A phenylalanine on one of the target's helices marks this binding site, which extends across neighbouring strands and loops. The target is a glutaredoxin-like protein from Streptomyces, and the binder is a nanobody, numbered sequentially rather than by an antibody scheme. All structures and binding effects here are computed, and experiments would be needed to confirm them.

Target: MQGTLTMYSTTWCGYCRRLKSQLDREGISYVEINIEEDPQSAAFVEKANNGNQTVPTVLVVPPNGGENIVMTNPSLAQVKQALAI

Starting nanobody: QVQLQESGGGLVQAGGSLRLSCAASGSTGDIIWVGWYRQAPGKEREFVAAILGRIRTQYADSVKGRFTISRDNAKNTVYLQMNSLKPEDTAVYYCAVLTLSTLTTAYWGQGTQVTVSS

Predicted complex (target, then binder):
């Protein structure tokens, strides 16, 4: 089993939509959280991006409990590498 | 700082059920992710289930349909309801949380043993 993938997004984000489409095409499971609707998630994205609400931002929690990975506007290849797939 | 205490483990026959609890104390307001992992003897720790935000959940394929993760915000407690247990589910189960302050480093509980006999 792979780790968990969380994508922080907004509904109007073009890069978010592209990454989501790529993940769906590959059958990669993820949870999407719209930061406009969740202040705590917006705070996470801000902390990860030097105070900016840059999306997409992804959180990967690895399957074996190693260190988590936070990436801003990653490519599909980078996401797959973080998930070890 | 967050401290985690797992409970609810034990010995159960195959087909049975257990409910694990993960009680969080300390600075719990910043928790953004709560998950369950398990580790069987001689194996690496593996992901089981997670709950994010208010209600978003994710499960390992091996437990989908059998396990349910939920939370009780009033008690700062996350539950893992395990039904239709199999001998392959035998492991030490660990609760883990991520907070806004740590981002990449999880807080871990001590673990609770689940043993499923055939």
């Amino acid at each position: 089993m792979q780790g968990t993938l969380t994508m922080y997004s907004t509904t109007w984000c073009g890069y978010c939509r592209r990454l989501k489409s790529q993940l769906d095409r590959e059958g990669i499971s993820y949870v999407e959280i719209n930061i406009e609707e969740d202040p705590q998630s917006a705070a996470f994205v801000e902390k990860a991006n030097n105070g900016n609400q840059t999306v997409p931002t992804v959180l990967v929690v690895p399957p074996n409990g190693g260190e988590n990975i936070v990436m801003t506007n990653p490519s599909l290849a980078q996401v797959k590498q973080a998930l070890a797939i | 700082q967050v401290q985690l205490q797992e409970s609810g483990g034990g010995l159960v026959q195959a087909g049975g059920s257990l409910r694990l609890s993960c009680a969080a104390s300390g600075s719990t307001g910043d928790i953004i992710w709560v998950g369950w992992y398990r580790q069987a003897p001689g194996k690496e720790r593996e992901f089981v289930a997670a709950i994010l935000g208010r209600i978003r959940t994710q499960y390992a394929d091996s437990v989908k349909g059998r396990f349910t993760i939920s939370r009780d915000n009033a008690k700062n407690t996350v539950y893992l309801q395990m039904n239709s247990l199999k001998p392959e589910d035998t492991a030490v189960y660990y609760c883990a949380v991520l907070t806004l302050s740590t981002l990449t480093t999880a807080y871990w509980g001590q673990g609770t043993q689940v043993t499923v006999s055939s």

Each candidate mutates the working design, the best nanobody so far, and is compared with it.

## Candidate 1

Q: Gln58 in CDR2 packs against target Thr4 and Val31. Tell me what lysine in its place does to predicted affinity.

A: Leaves it about unchanged, so glutamine stays. Lysine keeps Thr4 and trades Val31 for a hydrogen bond to target Ser29, apparently an even exchange.

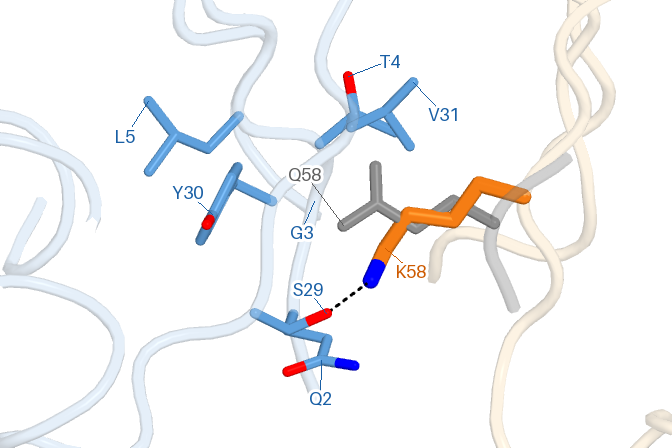
Lysine in place of Gln58 near target Thr4, Ser29 and Val31, with the old side chain gray, the new one orange and target residues blue. Throughout, dashed lines are the polar contacts of just the one model drawn; a bond that most other predictions lack is treated as absent in the text.

## Candidate 2

Q: Arg54 in CDR2 makes no steady target contact. Would isoleucine in its place strengthen the modelled grip?

A: No, predicted binding stays roughly where it was, and arginine remains. Isoleucine makes no steady contact either.

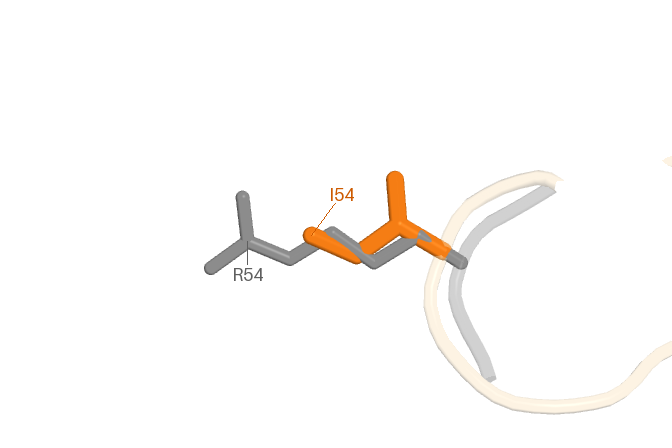
Isoleucine in place of Arg54, with no target residue close enough to draw.

## Candidate 3

Q: Ala106 in CDR3 grazes target Asn68. What's glycine in its place likely to do to binding?

A: Likely nothing, so alanine stays. Glycine loses touch with the target, and binder Leu98 and Thr104 give up contacts with Asn68, at no evident cost.

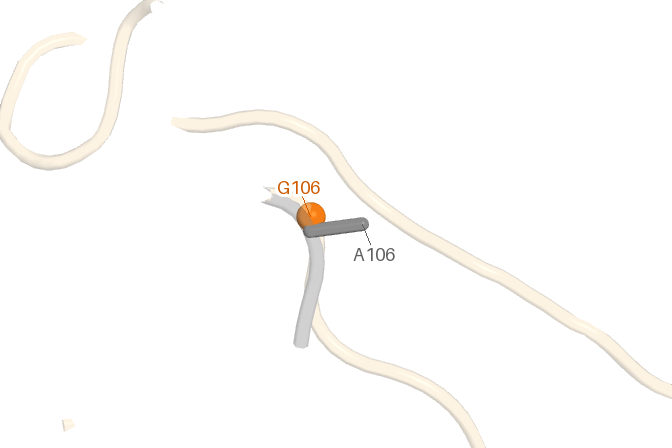
Glycine in place of Ala106, with no target residue near enough to show.

## Candidate 4

Q: Leu98 in CDR3 packs against target Leu59 and Asn68. How would you characterise the impact of histidine in its place on the bound state?

A: The modelled bound state is essentially unaltered, and leucine stays. Histidine loses Leu59 but hydrogen-bonds to Asn68, perhaps offsetting the lost packing.

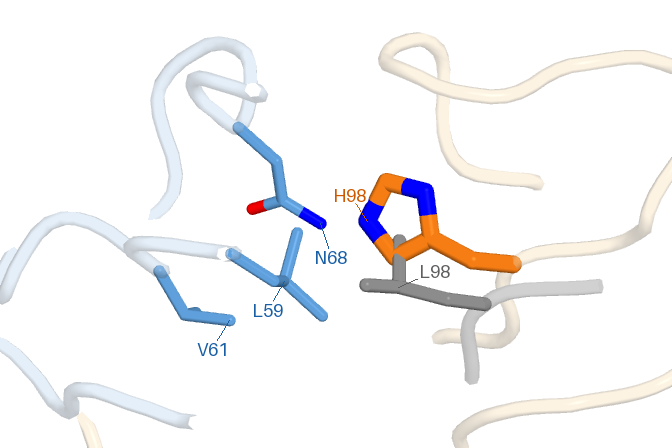
Histidine in place of Leu98, beside target Leu59, Val61 and Asn68.

## Candidate 5

Q: Leu103 in CDR3 rests on target Phe44 and Lys47. Tell me what isoleucine in its place does to predicted affinity.

A: Leaves it much the same, so the mutation is set aside. Isoleucine keeps that packing and adds a backbone hydrogen bond to target Asn68, while bonds to target Gln40 and Pro63 disappear elsewhere.

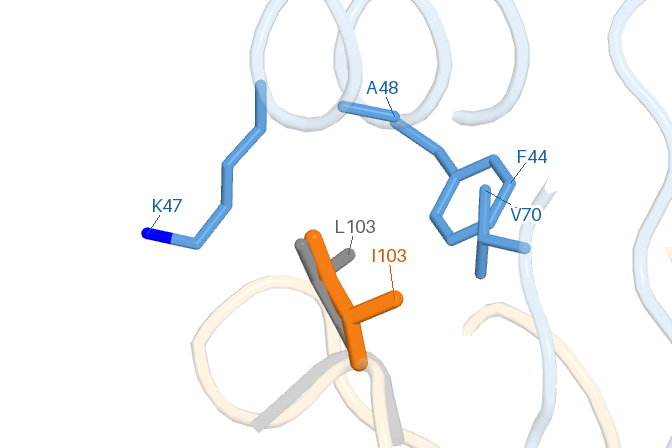
Isoleucine in place of Leu103, beside target Phe44 and Lys47.

## Candidate 6

Q: Tyr59 in CDR2 has no steady contact, while Leu100 in CDR3 packs against target Ala43 and Phe44 and bonds through its backbone to target Lys47. Would valine in place of Tyr59 plus tyrosine in place of Leu100 strengthen the grip?

A: No, the predicted grip weakens, and both are dropped. No reliable bound arrangement emerges, and this pair alone cannot show which mutation is responsible.

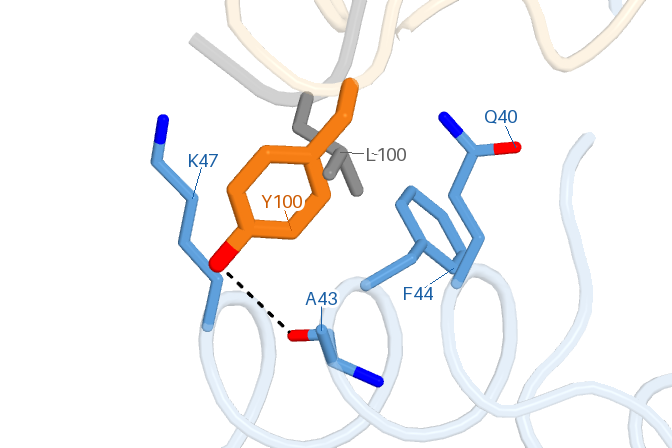
Tyrosine in place of Leu100, near target Ala43, Phe44 and Lys47.

## Candidate 7

Q: In CDR2, Gly53 brushes target Asp38, and Gln58 packs against target Thr4 and Val31. What are phenylalanine in place of Gly53 and threonine in place of Gln58 likely to do to binding?

A: Likely diminish it, so neither is kept. The model cannot place this binder with confidence. A bulky ring might crowd the loop, or threonine might be too short, but the effects cannot be separated.

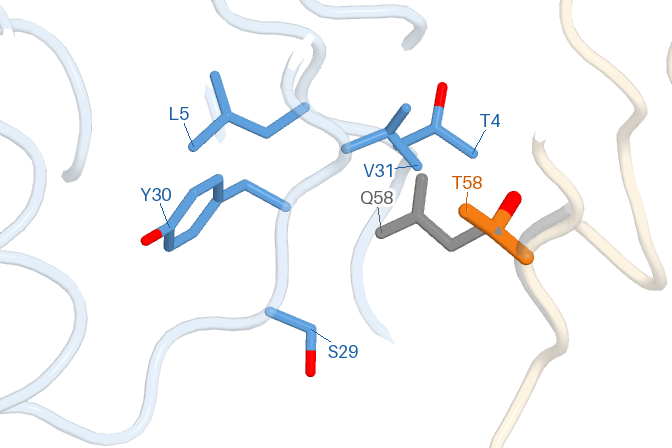
Threonine in place of Gln58, laid onto the earlier design's pose near target Thr4, Ser29 and Val31.

## Candidate 8

Q: Asp30 in CDR1 just reaches target Gln40. How does glutamate in its place affect the bound state?

A: The computed bound state is about as stable, and aspartate stays. Glutamate keeps the charge and makes no steady contact, suggesting a peripheral position.

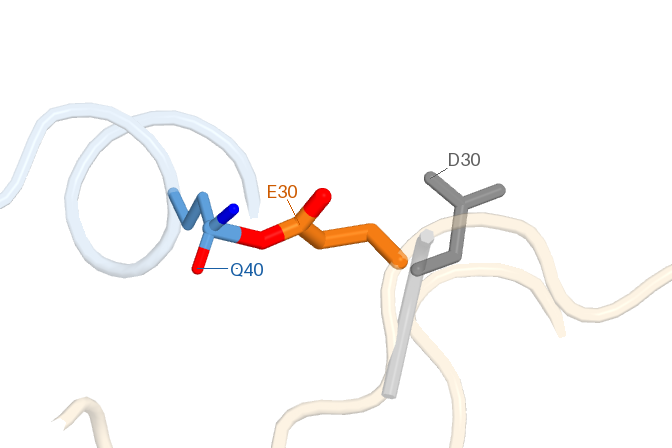
Glutamate in place of Asp30, near target Gln40.

## Candidate 9

Q: Ile32 in CDR1 packs against target Gln40 and Phe44, while Thr105 in CDR3 skims target Glu67 and Asn68. Tell me what methionine in place of Ile32 plus glutamine in place of Thr105 does to predicted affinity.

A: Leaves it roughly unchanged, so neither carries forward. Methionine, also hydrophobic, covers the same residues, and glutamine only grazes Asn68.

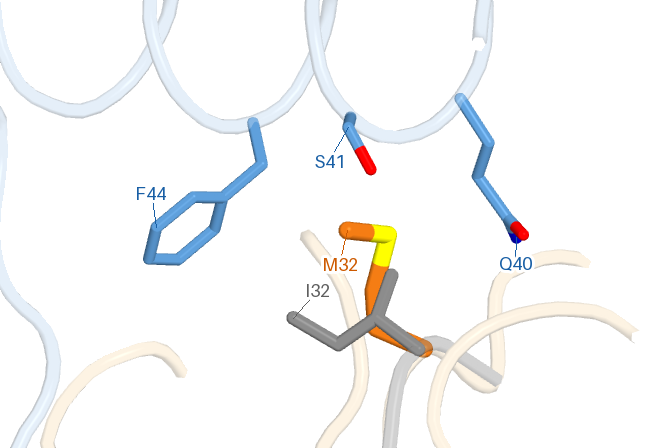
Methionine in place of Ile32, beside target Gln40 and Phe44.

## Candidate 10

Q: Arg56 in CDR2 packs against target Val31 and hydrogen-bonds to the backbone of target Glu32. Would glycine in its place strengthen the grip?

A: Yes, it strengthens predicted binding and joins the working design. Glycine hardly touches Val31, but the backbones of binder Arg54 and Leu103 gain hydrogen bonds to target Asp38 and Asn68, respectively, as binder Thr104 loses some Asn68 contact. Removing the long side chain may let the loops settle differently.

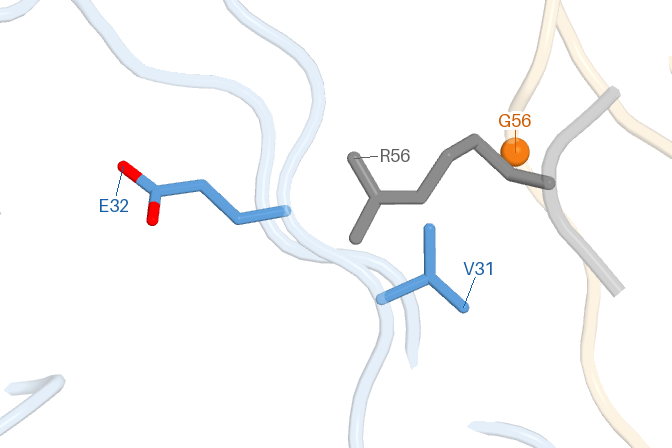
Glycine in place of Arg56, near target Val31 and Glu32.

## Candidate 11

Q: Gly29 in CDR1 hydrogen-bonds through its backbone to target Gln40. What's serine in its place likely to do to binding?

A: Likely nothing, and glycine stays. The bond survives, as expected of a contact that needs no side chain.

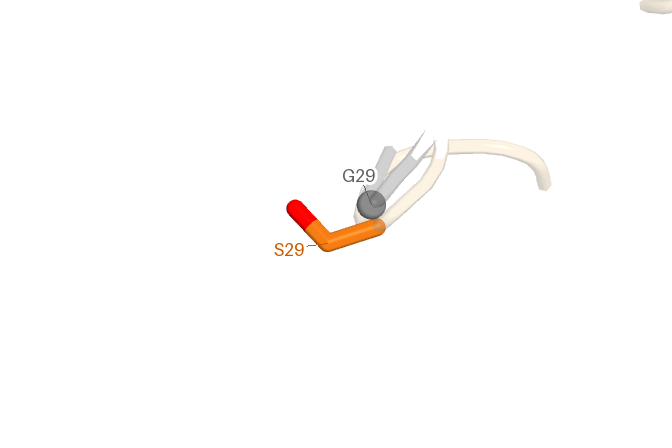
Serine in place of Gly29, with no target residue within drawing range.

## Candidate 12

Q: Leu100 still sits against target Ala43 and Phe44, its backbone bonded to target Lys47. How would you characterise the impact of tyrosine alone in its place?

A: The modelled bound state is destabilised, so leucine stays. No dependable pose emerges. Tyrosine's larger ring probably fits poorly against the helix, which could also account for candidate 6.

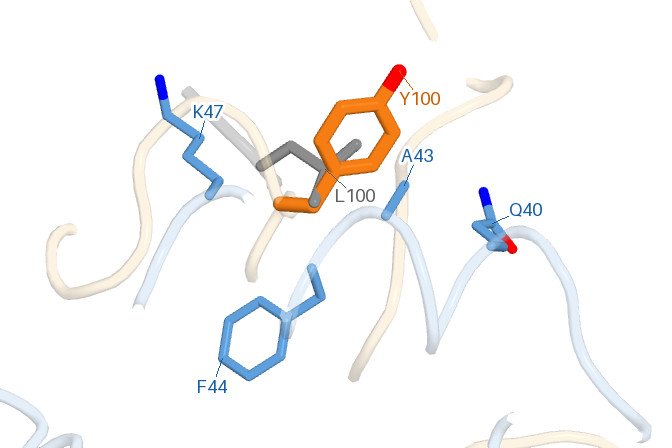
Tyrosine in place of Leu100, near target Gln40, Ala43, Phe44 and Lys47.

## Candidate 13

Q: Ile31 in CDR1 makes a backbone hydrogen bond to target Gln40. Tell me what threonine in its place does to predicted affinity.

A: Leaves it about level, and isoleucine remains. The bond fades to a faint touch, so it seems dispensable.

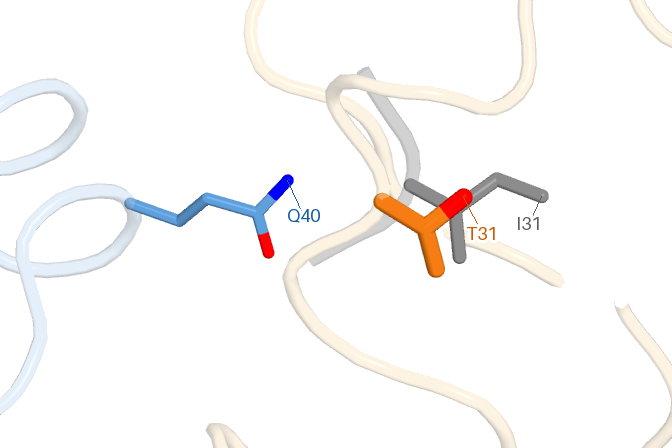
Threonine in place of Ile31, near target Gln40.

## Candidate 14

Q: Ala106 in CDR3 now has no steady target contact. Would glutamine in its place strengthen the grip?

A: Yes, predicted binding strengthens, and the working design takes glutamine. Its amide hydrogen-bonds to target Asn68, probably bridging a gap that alanine and glycine cannot. Binder Trp33 and Gln58 also gain hydrogen bonds to target Thr4 and Ser29, respectively, while some other CDR2 contacts lapse.

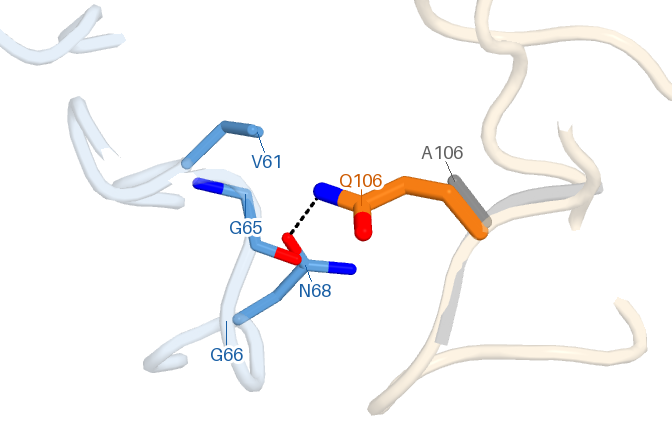
Glutamine in place of Ala106, near target Val61, Gly65, Gly66 and Asn68.

## Candidate 15

Q: Arg54 in CDR2 now brushes target Glu37 and Asp38. What's isoleucine in its place likely to do to binding this time?

A: Likely diminish it, so arginine stays. Isoleucine packs against Asp38, and binder Leu100 loses its Gln40 contact and Lys47 bond on the target helix. The positive charge may matter now that it lies near acidic residues, whereas in candidate 2 it had no steady partner.

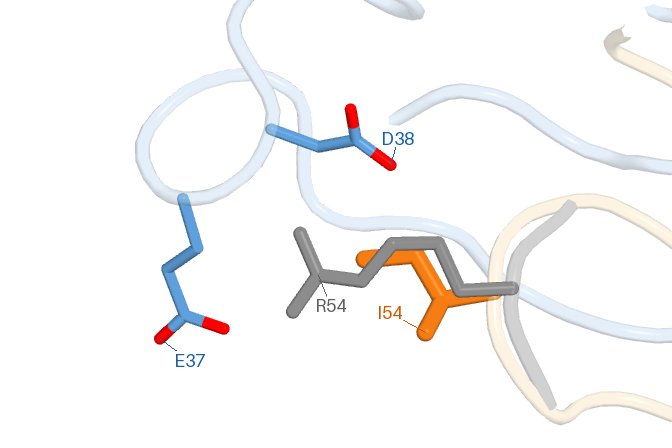
Isoleucine in place of Arg54, near target Glu37 and Asp38.

## Candidate 16

Q: Leu98 in CDR3 packs against target Leu59 and Asn68. How would you characterise the impact of valine in its place?

A: The computed bound state is stabilised, and valine is kept. It only grazes target Val61 and Asn68, but binder Thr105 gains a backbone hydrogen bond to Asn68, and binder Gln106 bonds to the backbone of target Gly66. Being smaller than leucine or histidine, valine may let the loops draw together.

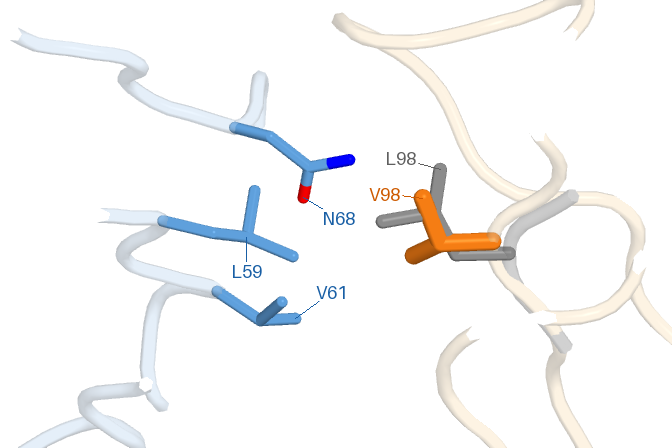
Valine in place of Leu98, near target Leu59, Val61 and Asn68.

## Candidate 17

Q: In CDR3, Leu103 packs against target Phe44 and Lys47, and both it and Thr104 bond through their backbones to target Asn68. Tell me what isoleucine in place of Leu103 plus glycine in place of Thr104 does to predicted affinity.

A: Raises it, and both are kept. The Asn68 bonds persist, isoleucine keeps Phe44 but not Lys47, and binder Gln106 gains packing on target Val61, while binder Arg54 loses a salt bridge to target Asp38. Glycine may relax the loop, but isoleucine was tried alone only in an earlier design, so neither earns sole credit.

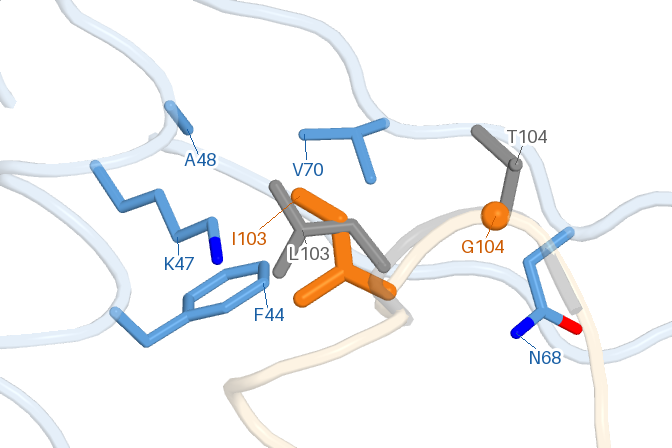
Isoleucine in place of Leu103 and glycine in place of Thr104, near target Phe44, Lys47 and Asn68.

## The resulting design

Candidate 17 is the best overall, carrying Gly56, Val98, Ile103, Gly104 and Gln106. Its interface is modelled with confidence, and it is predicted to bind far better than the starting nanobody.

Final nanobody: QVQLQESGGGLVQAGGSLRLSCAASGSTGDIIWVGWYRQAPGKEREFVAAILGRIGTQYADSVKGRFTISRDNAKNTVYLQMNSLKPEDTAVYYCAVVTLSTIGTQYWGQGTQVTVSS

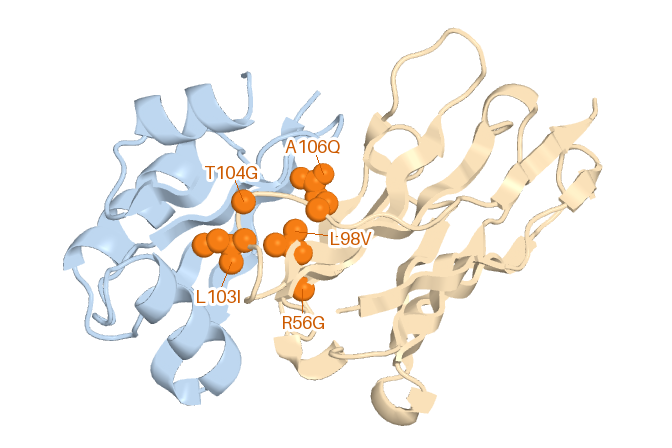
The final complex, with the target pale blue, the binder pale orange and the side chains that differ from the start as orange spheres.

## What the target wants

The predictions favour aliphatic side chains around target Phe44, supplied by binder Ile32, Leu100 and Ile103. At target Asn68, they favour backbone hydrogen bonds from binder positions 103 to 105 and a long polar side chain such as Gln106, with compact valine at 98.

On the target's strands, binder Trp33, Leu52 and Gln58 meet Thr4, while framework Tyr37, Phe47 and Trp108 hold the target loop from Pro62 to Gly65. Of these, only position 58 is varied here. Glycine is preferred to arginine at binder position 56.

The predictions argue against tyrosine at binder position 100, phenylalanine at 53 combined with threonine at 58, and isoleucine at 54 once that position lies near the target's acidic residues.